A glutamate on one helix of the target faces an arginine, a lysine and a tyrosine from the starting binder. It belongs to a DUF6966 domain-containing protein from Paraburkholderia, and its partner is a 90-residue helical minibinder.

The target sequence is: MPSEIDALAQMLDQAEALLRSYGQVRCAEWLTKDARLIRSLDGYGLEHLLSAYGGMGSLNDVVLQRSNGGAGVLLDVCDKGLFDKLRSEIYDLARGLRTGKSK

The starting binder is: MAERFLELVREFSEAVESGRASAGELRRMIREMERTLKAVRREAERRRAEAGGEEGRRRFRRALDEYRTAILLLSYKKRRLRKALKRMAA

Computed backbone of the complex, before any changes:
């Protein structure tokens, strides 16, 4: 069973890869930095990650779209659902770690 | 084991969020957090060494993970205390 820190870092890696595959390089690099800091147990990683959920150009503003029809549209919808889930779970876990409460 | 350190994290969080701590109290808390961080890191290293590698690490995995969590949280809360102190410095 992975620790909450390892689980958070793994979800960040998954979100980063998804963002990068859609050309969202800035957001992907943001999450890469946070995963690295969190694995090194640097509290800045938590602070920096949570700041990604606010302000202009935040993770909440990201739209995953690459295709204009056909089977590509269905893949974009599935990836959007996956990203929405990862985004929510990353936030919940990061908030839980910040307060010292664990599930 | 690491539960004591997590109690300190909660105490420091309350001091920051209350907004009632004086600058002197915040400086004292920052110093205490730095000492606590050092102690938690040393305890985690001691436990890892006592575990004797991979097999021993499975035996203490939960405790080691709790120390990792305490280190991350103390690092985060120290940053918040420093920010609170800067806001009080005119």
């Amino acid at each position: 069973m992975p620790s909450e820190i390892d689980a958070l870092a793994q979800m960040l890696d998954q979100a980063e890869a998804l963002l990068r595959s859609y050309g969202q390089v800035r957001c992907a690099e943001w999450l890469t930095k946070d995963a690295r800091l969190i694995r090194s147990l640097d509290g800045y990683g938590l602070e920096h990650l949570l700041s990604a959920y606010g302000g202009m150009g935040s993770l909440n503003d990201v739209v995953l779209q690459r295709s204009n029809g056909g089977a590509g549209v269905l893949l974009d919808v599935c990836d959007k659902g996956l990203f929405d889930k990862l985004r929510s779970e990353i936030y919940d876990l990061a908030r839980g770690l910040r307060t010292g409460k664990s599930k | 084991m690491a539960e004591r350190f997590l109690e300190l994290v909660r105490e420091f969080s309350e001091a920051v969020e209350s907004g009632r701590a004086s600058a002197g109290e915040l400086r004292r808390m920052i110093r205490e957090m730095e000492r606590t961080l050092k102690a938690v890191r040393r305890e985690a290293e001691r436990r890892r060494a006592e575990a004797g590698g991979e097999e021993g690490r499975r035996r203490f995995r939960r405790a080691l993970d709790e120390y990792r969590t305490a280190i991350l949280l103390l690092s985060y809360k120290k940053r918040r205390l420093r920010k609170a102190l800067k806001r009080m410095a005119a």

That glutamate is E47. The binder's third helix runs past it, also meeting the target's I5, D6, L41 and R98. All structures and outcomes here are computed predictions, plausible but untested by experiment. Each mutant is made from, and compared with, the best design so far.

R79D, in helix 3, decreases predicted affinity. The arginine lies against the target's Y44 and forms a salt bridge with E47. The mutant cannot be placed reliably, but swapping attraction to E47 for repulsion is a likely cause.

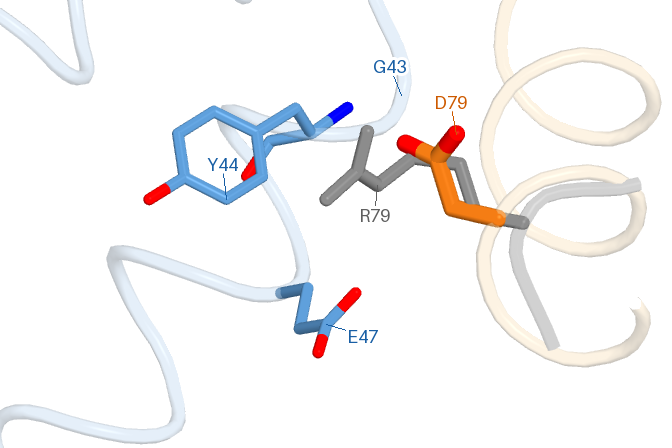
R79D beside target G43, Y44 and E47, with the old side chain gray, the new one orange and target residues blue. In every panel, a dashed line is a polar contact in that particular model; the text goes by what most predictions agree on, which may be fewer bonds.

R41H, in helix 2, greatly increases predicted affinity and is carried forward. Neither side chain holds a steady contact with the target. Elsewhere, binder L6 gains contact with target G100 and binder R68 leaves target I5, small changes that do not explain the gain.

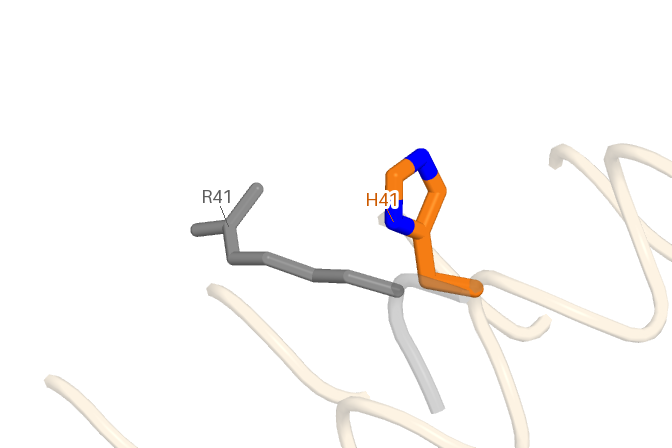
R41H, with the old binder laid onto the new pose and no target residue close enough to draw.

With L6M+Y76W+K83E, predicted affinity decreases sharply. Methionine still touches target G100, and tryptophan keeps the tyrosine's target partners, G43, L46, E47 and R98. K83E turns a salt bridge with target E47 into a meeting of like charges, making it the natural suspect, though it is not tested alone.

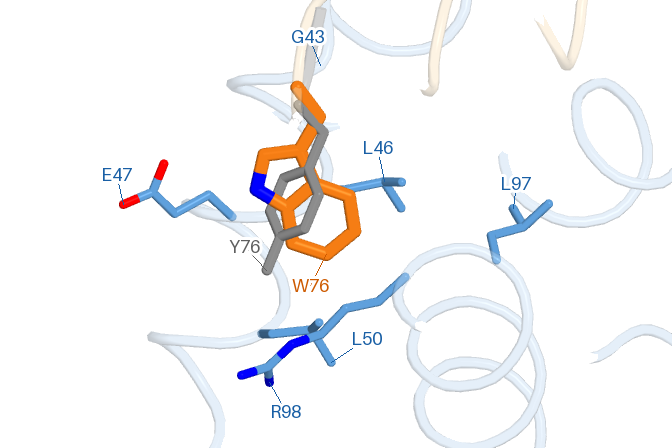
Y76W among target G43, L46, E47, L50, L97 and R98.

F12Y, in helix 1, decreases predicted affinity. Neither ring steadily touches the target, yet binder L6 loses target G100 and binder L72 loses target D42. The added hydroxyl may act indirectly, by disturbing the binder's own packing.

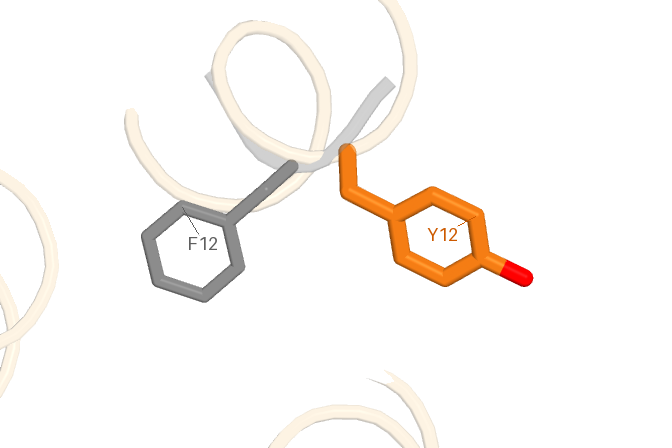
F12Y, with the old binder overlaid on the new pose and no target residue within drawing range.

L6F+K77T+R80Q increases predicted affinity and becomes the best design so far. Position 6 gives up target G100, position 77 loses a hydrogen bond to the backbone of target R98, and Q80 just grazes target E47. Meanwhile binder R10 settles against target G100, and binder R68 regains target I5. No single replacement can take the credit.

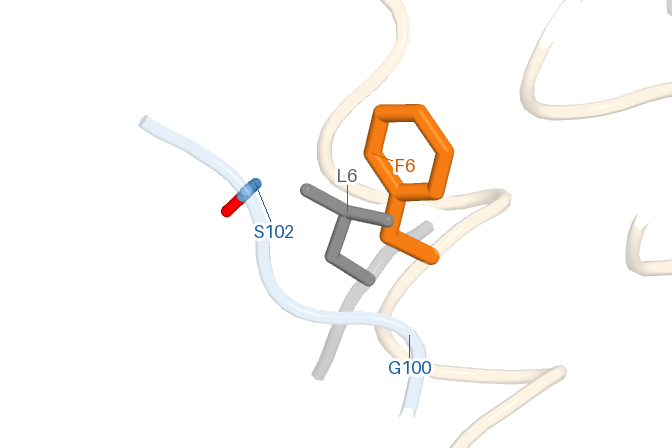
L6F near target G100 and S102.

R10Y+L73I+K83M brings a large decrease in predicted affinity. Tyrosine loses the arginine's hydrogen bond to the backbone of target G100, while isoleucine keeps target L97 but trades R98 for G100. Methionine touches target E47 but has no charge to form the lysine's salt bridge. Any of these changes could contribute.

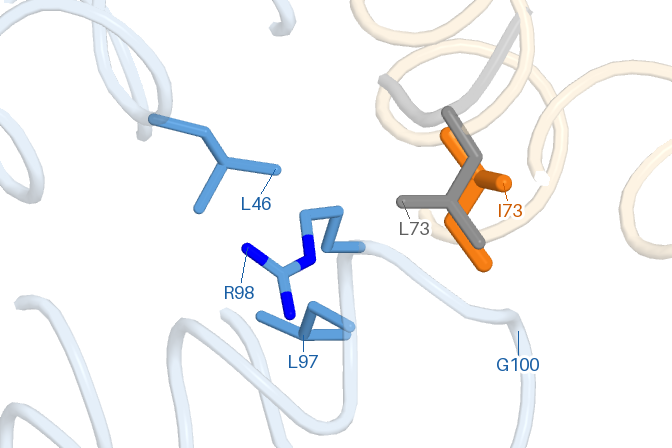
L73I with target L46, L97, R98 and G100.

For I71W, in helix 3, predicted affinity decreases steeply. Isoleucine makes a hydrophobic contact with L41 in a target loop, whereas the mutant has no dependable bound arrangement. Tryptophan's double ring is probably too bulky here.

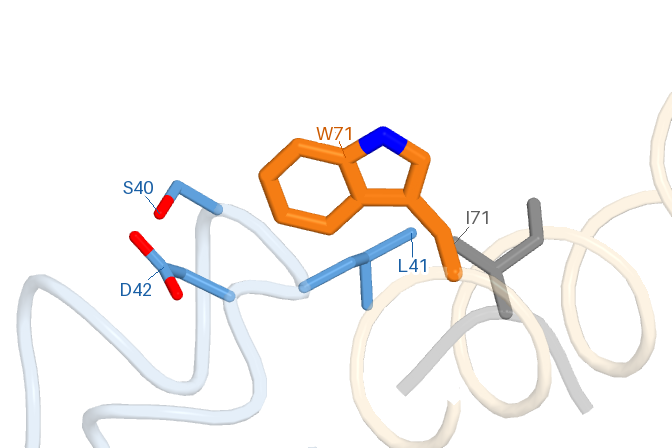
I71W laid onto the earlier design's pose, beside target S40, L41 and D42.

R68K+R79Q greatly decreases predicted affinity. Binder R68 hydrogen-bonds to target S3, lies across I5 and L41, and pairs with D6, while binder R79 engages target Y44 and E47. The mutant's placement is uncertain. Lysine lacks arginine's broad hydrogen-bonding head and glutamine lacks its charge, so both patches may suffer.

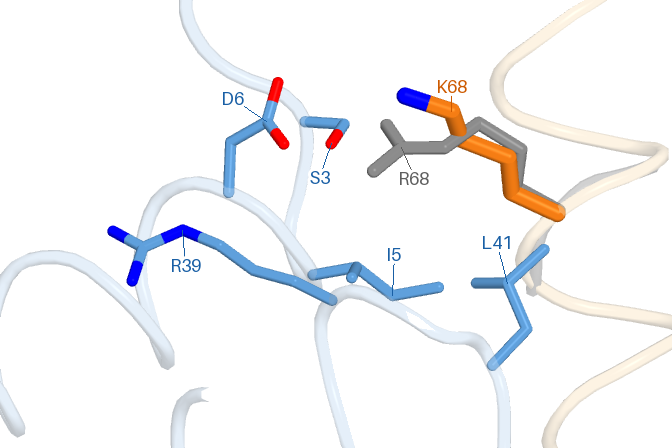
R68K with target S3, I5, D6, R39 and L41.

R82K leaves predicted affinity essentially unchanged, and it is not kept. Although position 82 is on helix 3, neither side chain makes lasting contact with the target, which may be why exchanging one positive residue for another matters little.

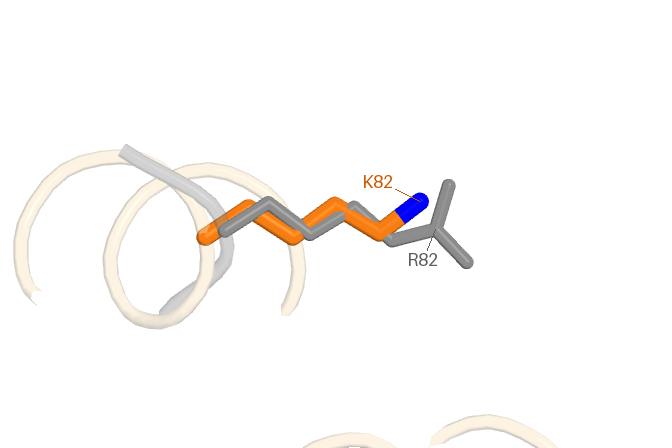
R82K, with no target residue near enough to show.

Under R68H, predicted affinity decreases strongly. Histidine still touches target L41, but the links to S3, I5 and D6 disappear, and binder R10 lets go of target G100. A shorter, mostly neutral ring seems unable to stand in for arginine.

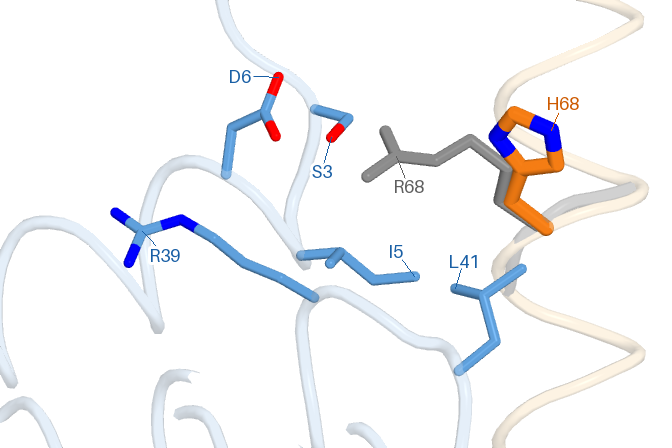
R68H beside target S3, I5, D6, R39 and L41.

R10Q+Y76W decreases predicted affinity. Glutamine loses the hydrogen bond to the backbone of target G100. Tryptophan retains target L46 and R98 but drops G43 and E47, so the larger ring reaches less of the site. The two effects cannot be separated.

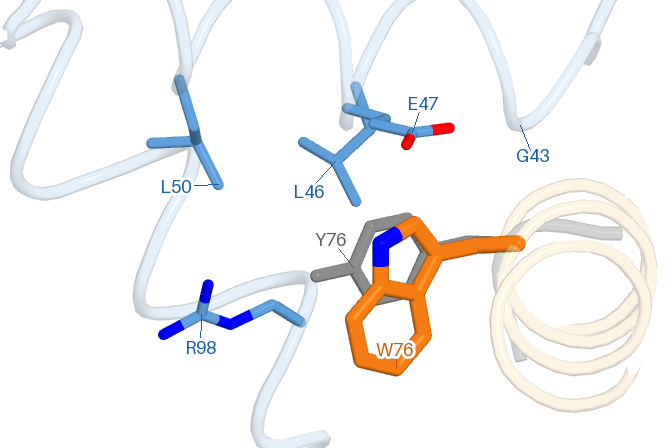
Y76W with target G43, L46, E47, L50 and R98.

R68Q causes a large decrease in predicted affinity. Like histidine, glutamine keeps only target L41. It can donate hydrogen bonds, but it is shorter than arginine and uncharged, suggesting that this position needs both reach and a positive partner for target D6.

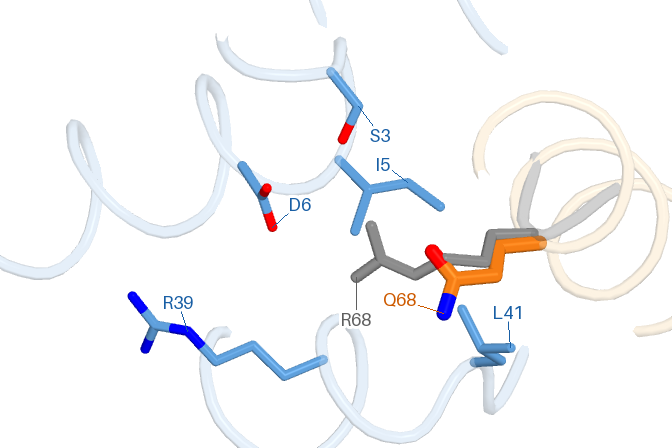
R68Q near target S3, I5, D6, R39 and L41.

With Q80E, in helix 3, predicted affinity decreases sharply. Glutamine only brushes target E47, but glutamate puts a negative charge next to it. Because the two side chains have nearly the same shape, repulsion is the likeliest explanation.

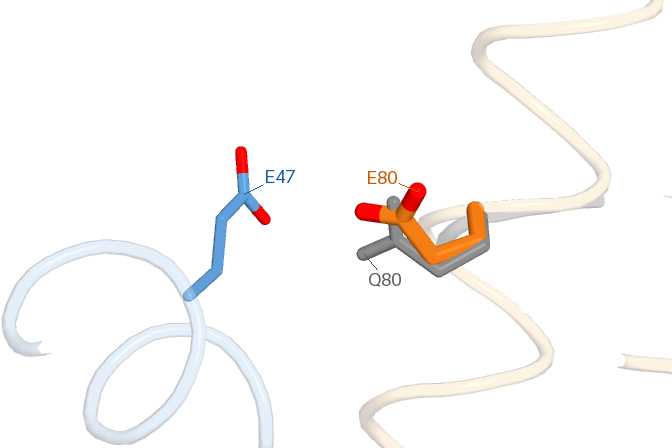
Q80E next to target E47.

T36A+E66D increases predicted affinity, and both replacements are carried forward. Position 36, in helix 2, has no steady target contact before or after. In helix 3, D66 forms a salt bridge with target K103 that the longer glutamate did not hold. Elsewhere, binder R10 reaches target K101, binder E17 pairs with target R98, and binder Q80 hydrogen-bonds to target E47. This wider polar network may explain the gain, though either replacement could be responsible.

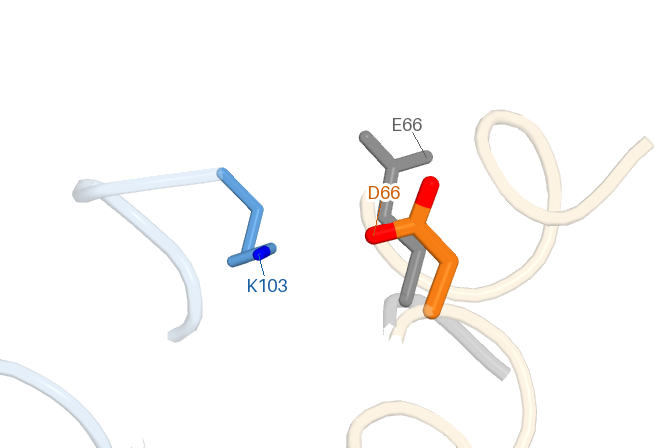
E66D next to target K103.

L73Y decreases predicted affinity by a wide margin. Leucine rests on target L97 and R98, while tyrosine keeps only R98. In helix 1, binder V9 and R10 also lose target T99 and G100, respectively, as though the large ring crowds the neighboring target loop.

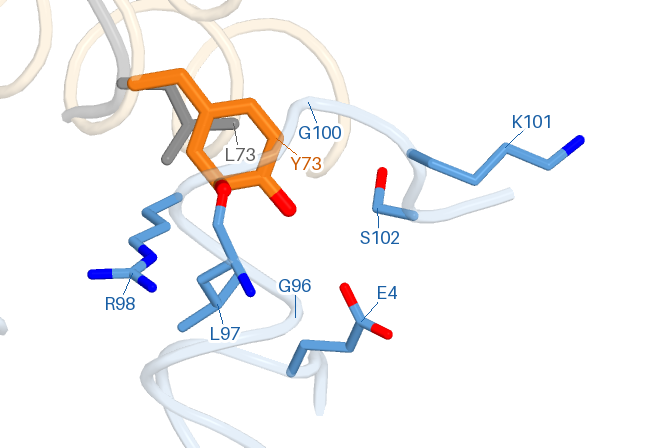
L73Y among target E4, G96, L97, R98, G100, K101 and S102.

After S75A, in helix 3, predicted affinity decreases greatly. Serine hydrogen-bonds to the backbone of target G43, whereas alanine has no hydroxyl and merely skims L41 and G43. The binder shifts, and helix 1 loses contacts with target T99, K101 and K103. That small hydroxyl appears to help align the whole interface.

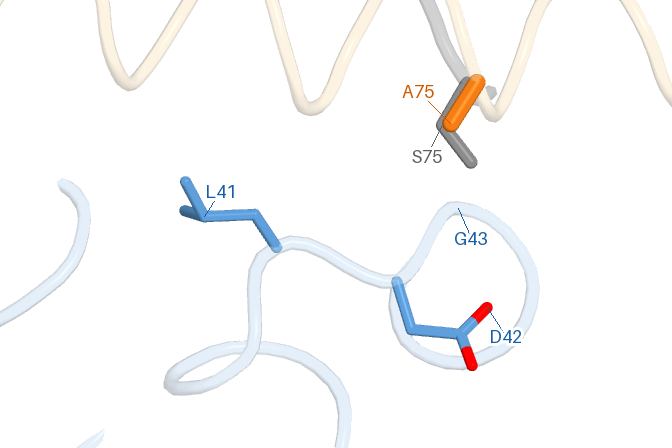
S75A beside target L41, D42 and G43.

D65N decreases predicted affinity. Both side chains touch target S3 from helix 3, so the direct contact offers no explanation. Other contacts rearrange, with some gained, while binder V9 and R10 lose packing against target T99, G100 and K101. Removing a negative charge may affect how this lysine-bearing loop sits.

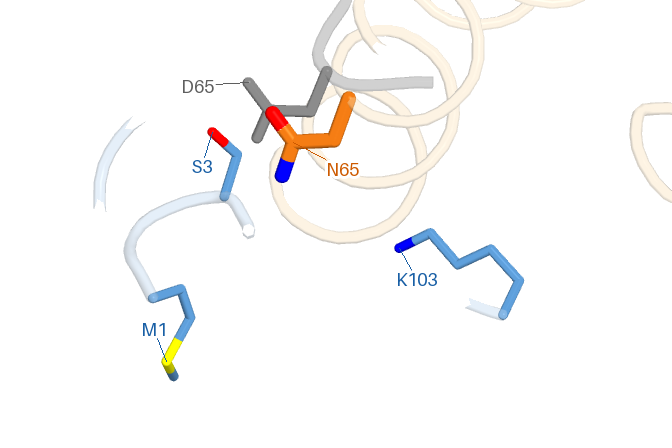
D65N with target M1, S3 and K103.

E17L+Y76P+T77Q produces a steep decrease in predicted affinity. Beforehand, binder E17 pairs with target R98, binder T77 grazes it, and binder Y76 spans target G43, L46, E47 and R98. Afterward, no trustworthy complex emerges. Proline removes the ring and probably distorts helix 3, but the lost salt bridge may matter too.

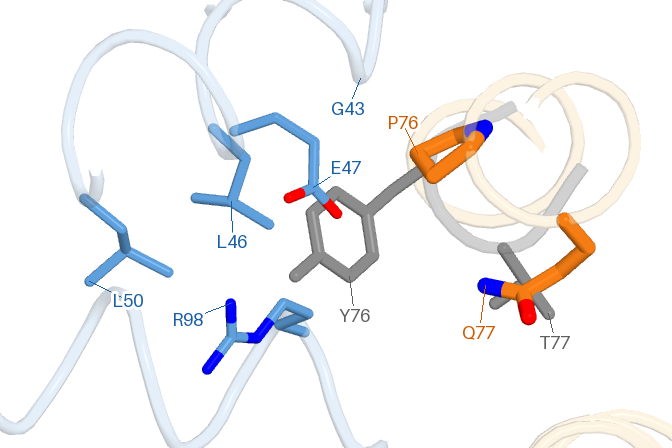
Y76P+T77Q near target G43, L46, E47, L50 and R98.

With R10H+L73G, predicted affinity stays about level, and the pair is not adopted. Histidine loses the arginine's hydrogen bonds to the backbone of target G100 and K103, and glycine hardly reaches target L97 and R98. Binder F6 and T69 now meet target G100, and binder L72 meets target D42, which may compensate. At least when replaced together, R10 and L73 look dispensable.

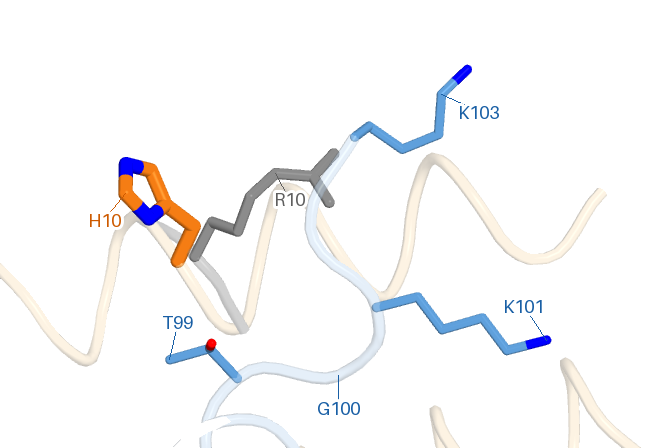
R10H beside target T99, G100, K101 and K103.

The best design overall carries L6F+T36A+R41H+E66D+K77T+R80Q. Its interface is modelled with confidence, and its predicted affinity is far above that of the starting binder.

Its sequence is: MAERFFELVREFSEAVESGRASAGELRRMIREMERALKAVHREAERRRAEAGGEEGRRRFRRALDDYRTAILLLSYTKRQLRKALKRMAA

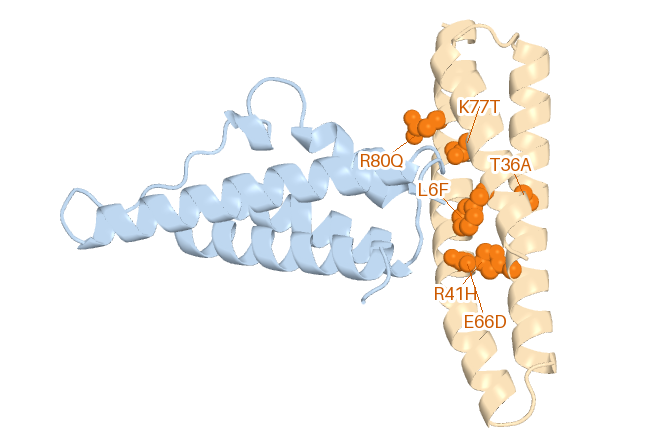
The final complex, with the target pale blue, the binder pale orange and side chains that differ from the start as orange spheres.

The predictions favor a binder whose third helix carries the interface. That means arginine at 68 to span the target's I5, L41 and D6, a modestly sized hydrophobic residue at 71 against target L41, and serine at 75 for the backbone of target G43. Leucine at 72 and tyrosine at 76 add packing, though neither is tested alone. Around target E47, the favored arrangement is positive side chains at binder positions 79 and 83, with a neutral hydrogen-bond donor at 80. Aspartates at 65 and 66 suit the region by target S3 and K103, while helix 1 adds more adaptable contacts along the target's end loop. Histidine at binder position 41 is also favored, for reasons the contacts leave open.

The same predictions argue against negative charge near target E47, bulky rings at binder positions 71 and 73, shorter neutral residues at 68, loss of the hydroxyl at 75 and, probably, proline within the binding helix.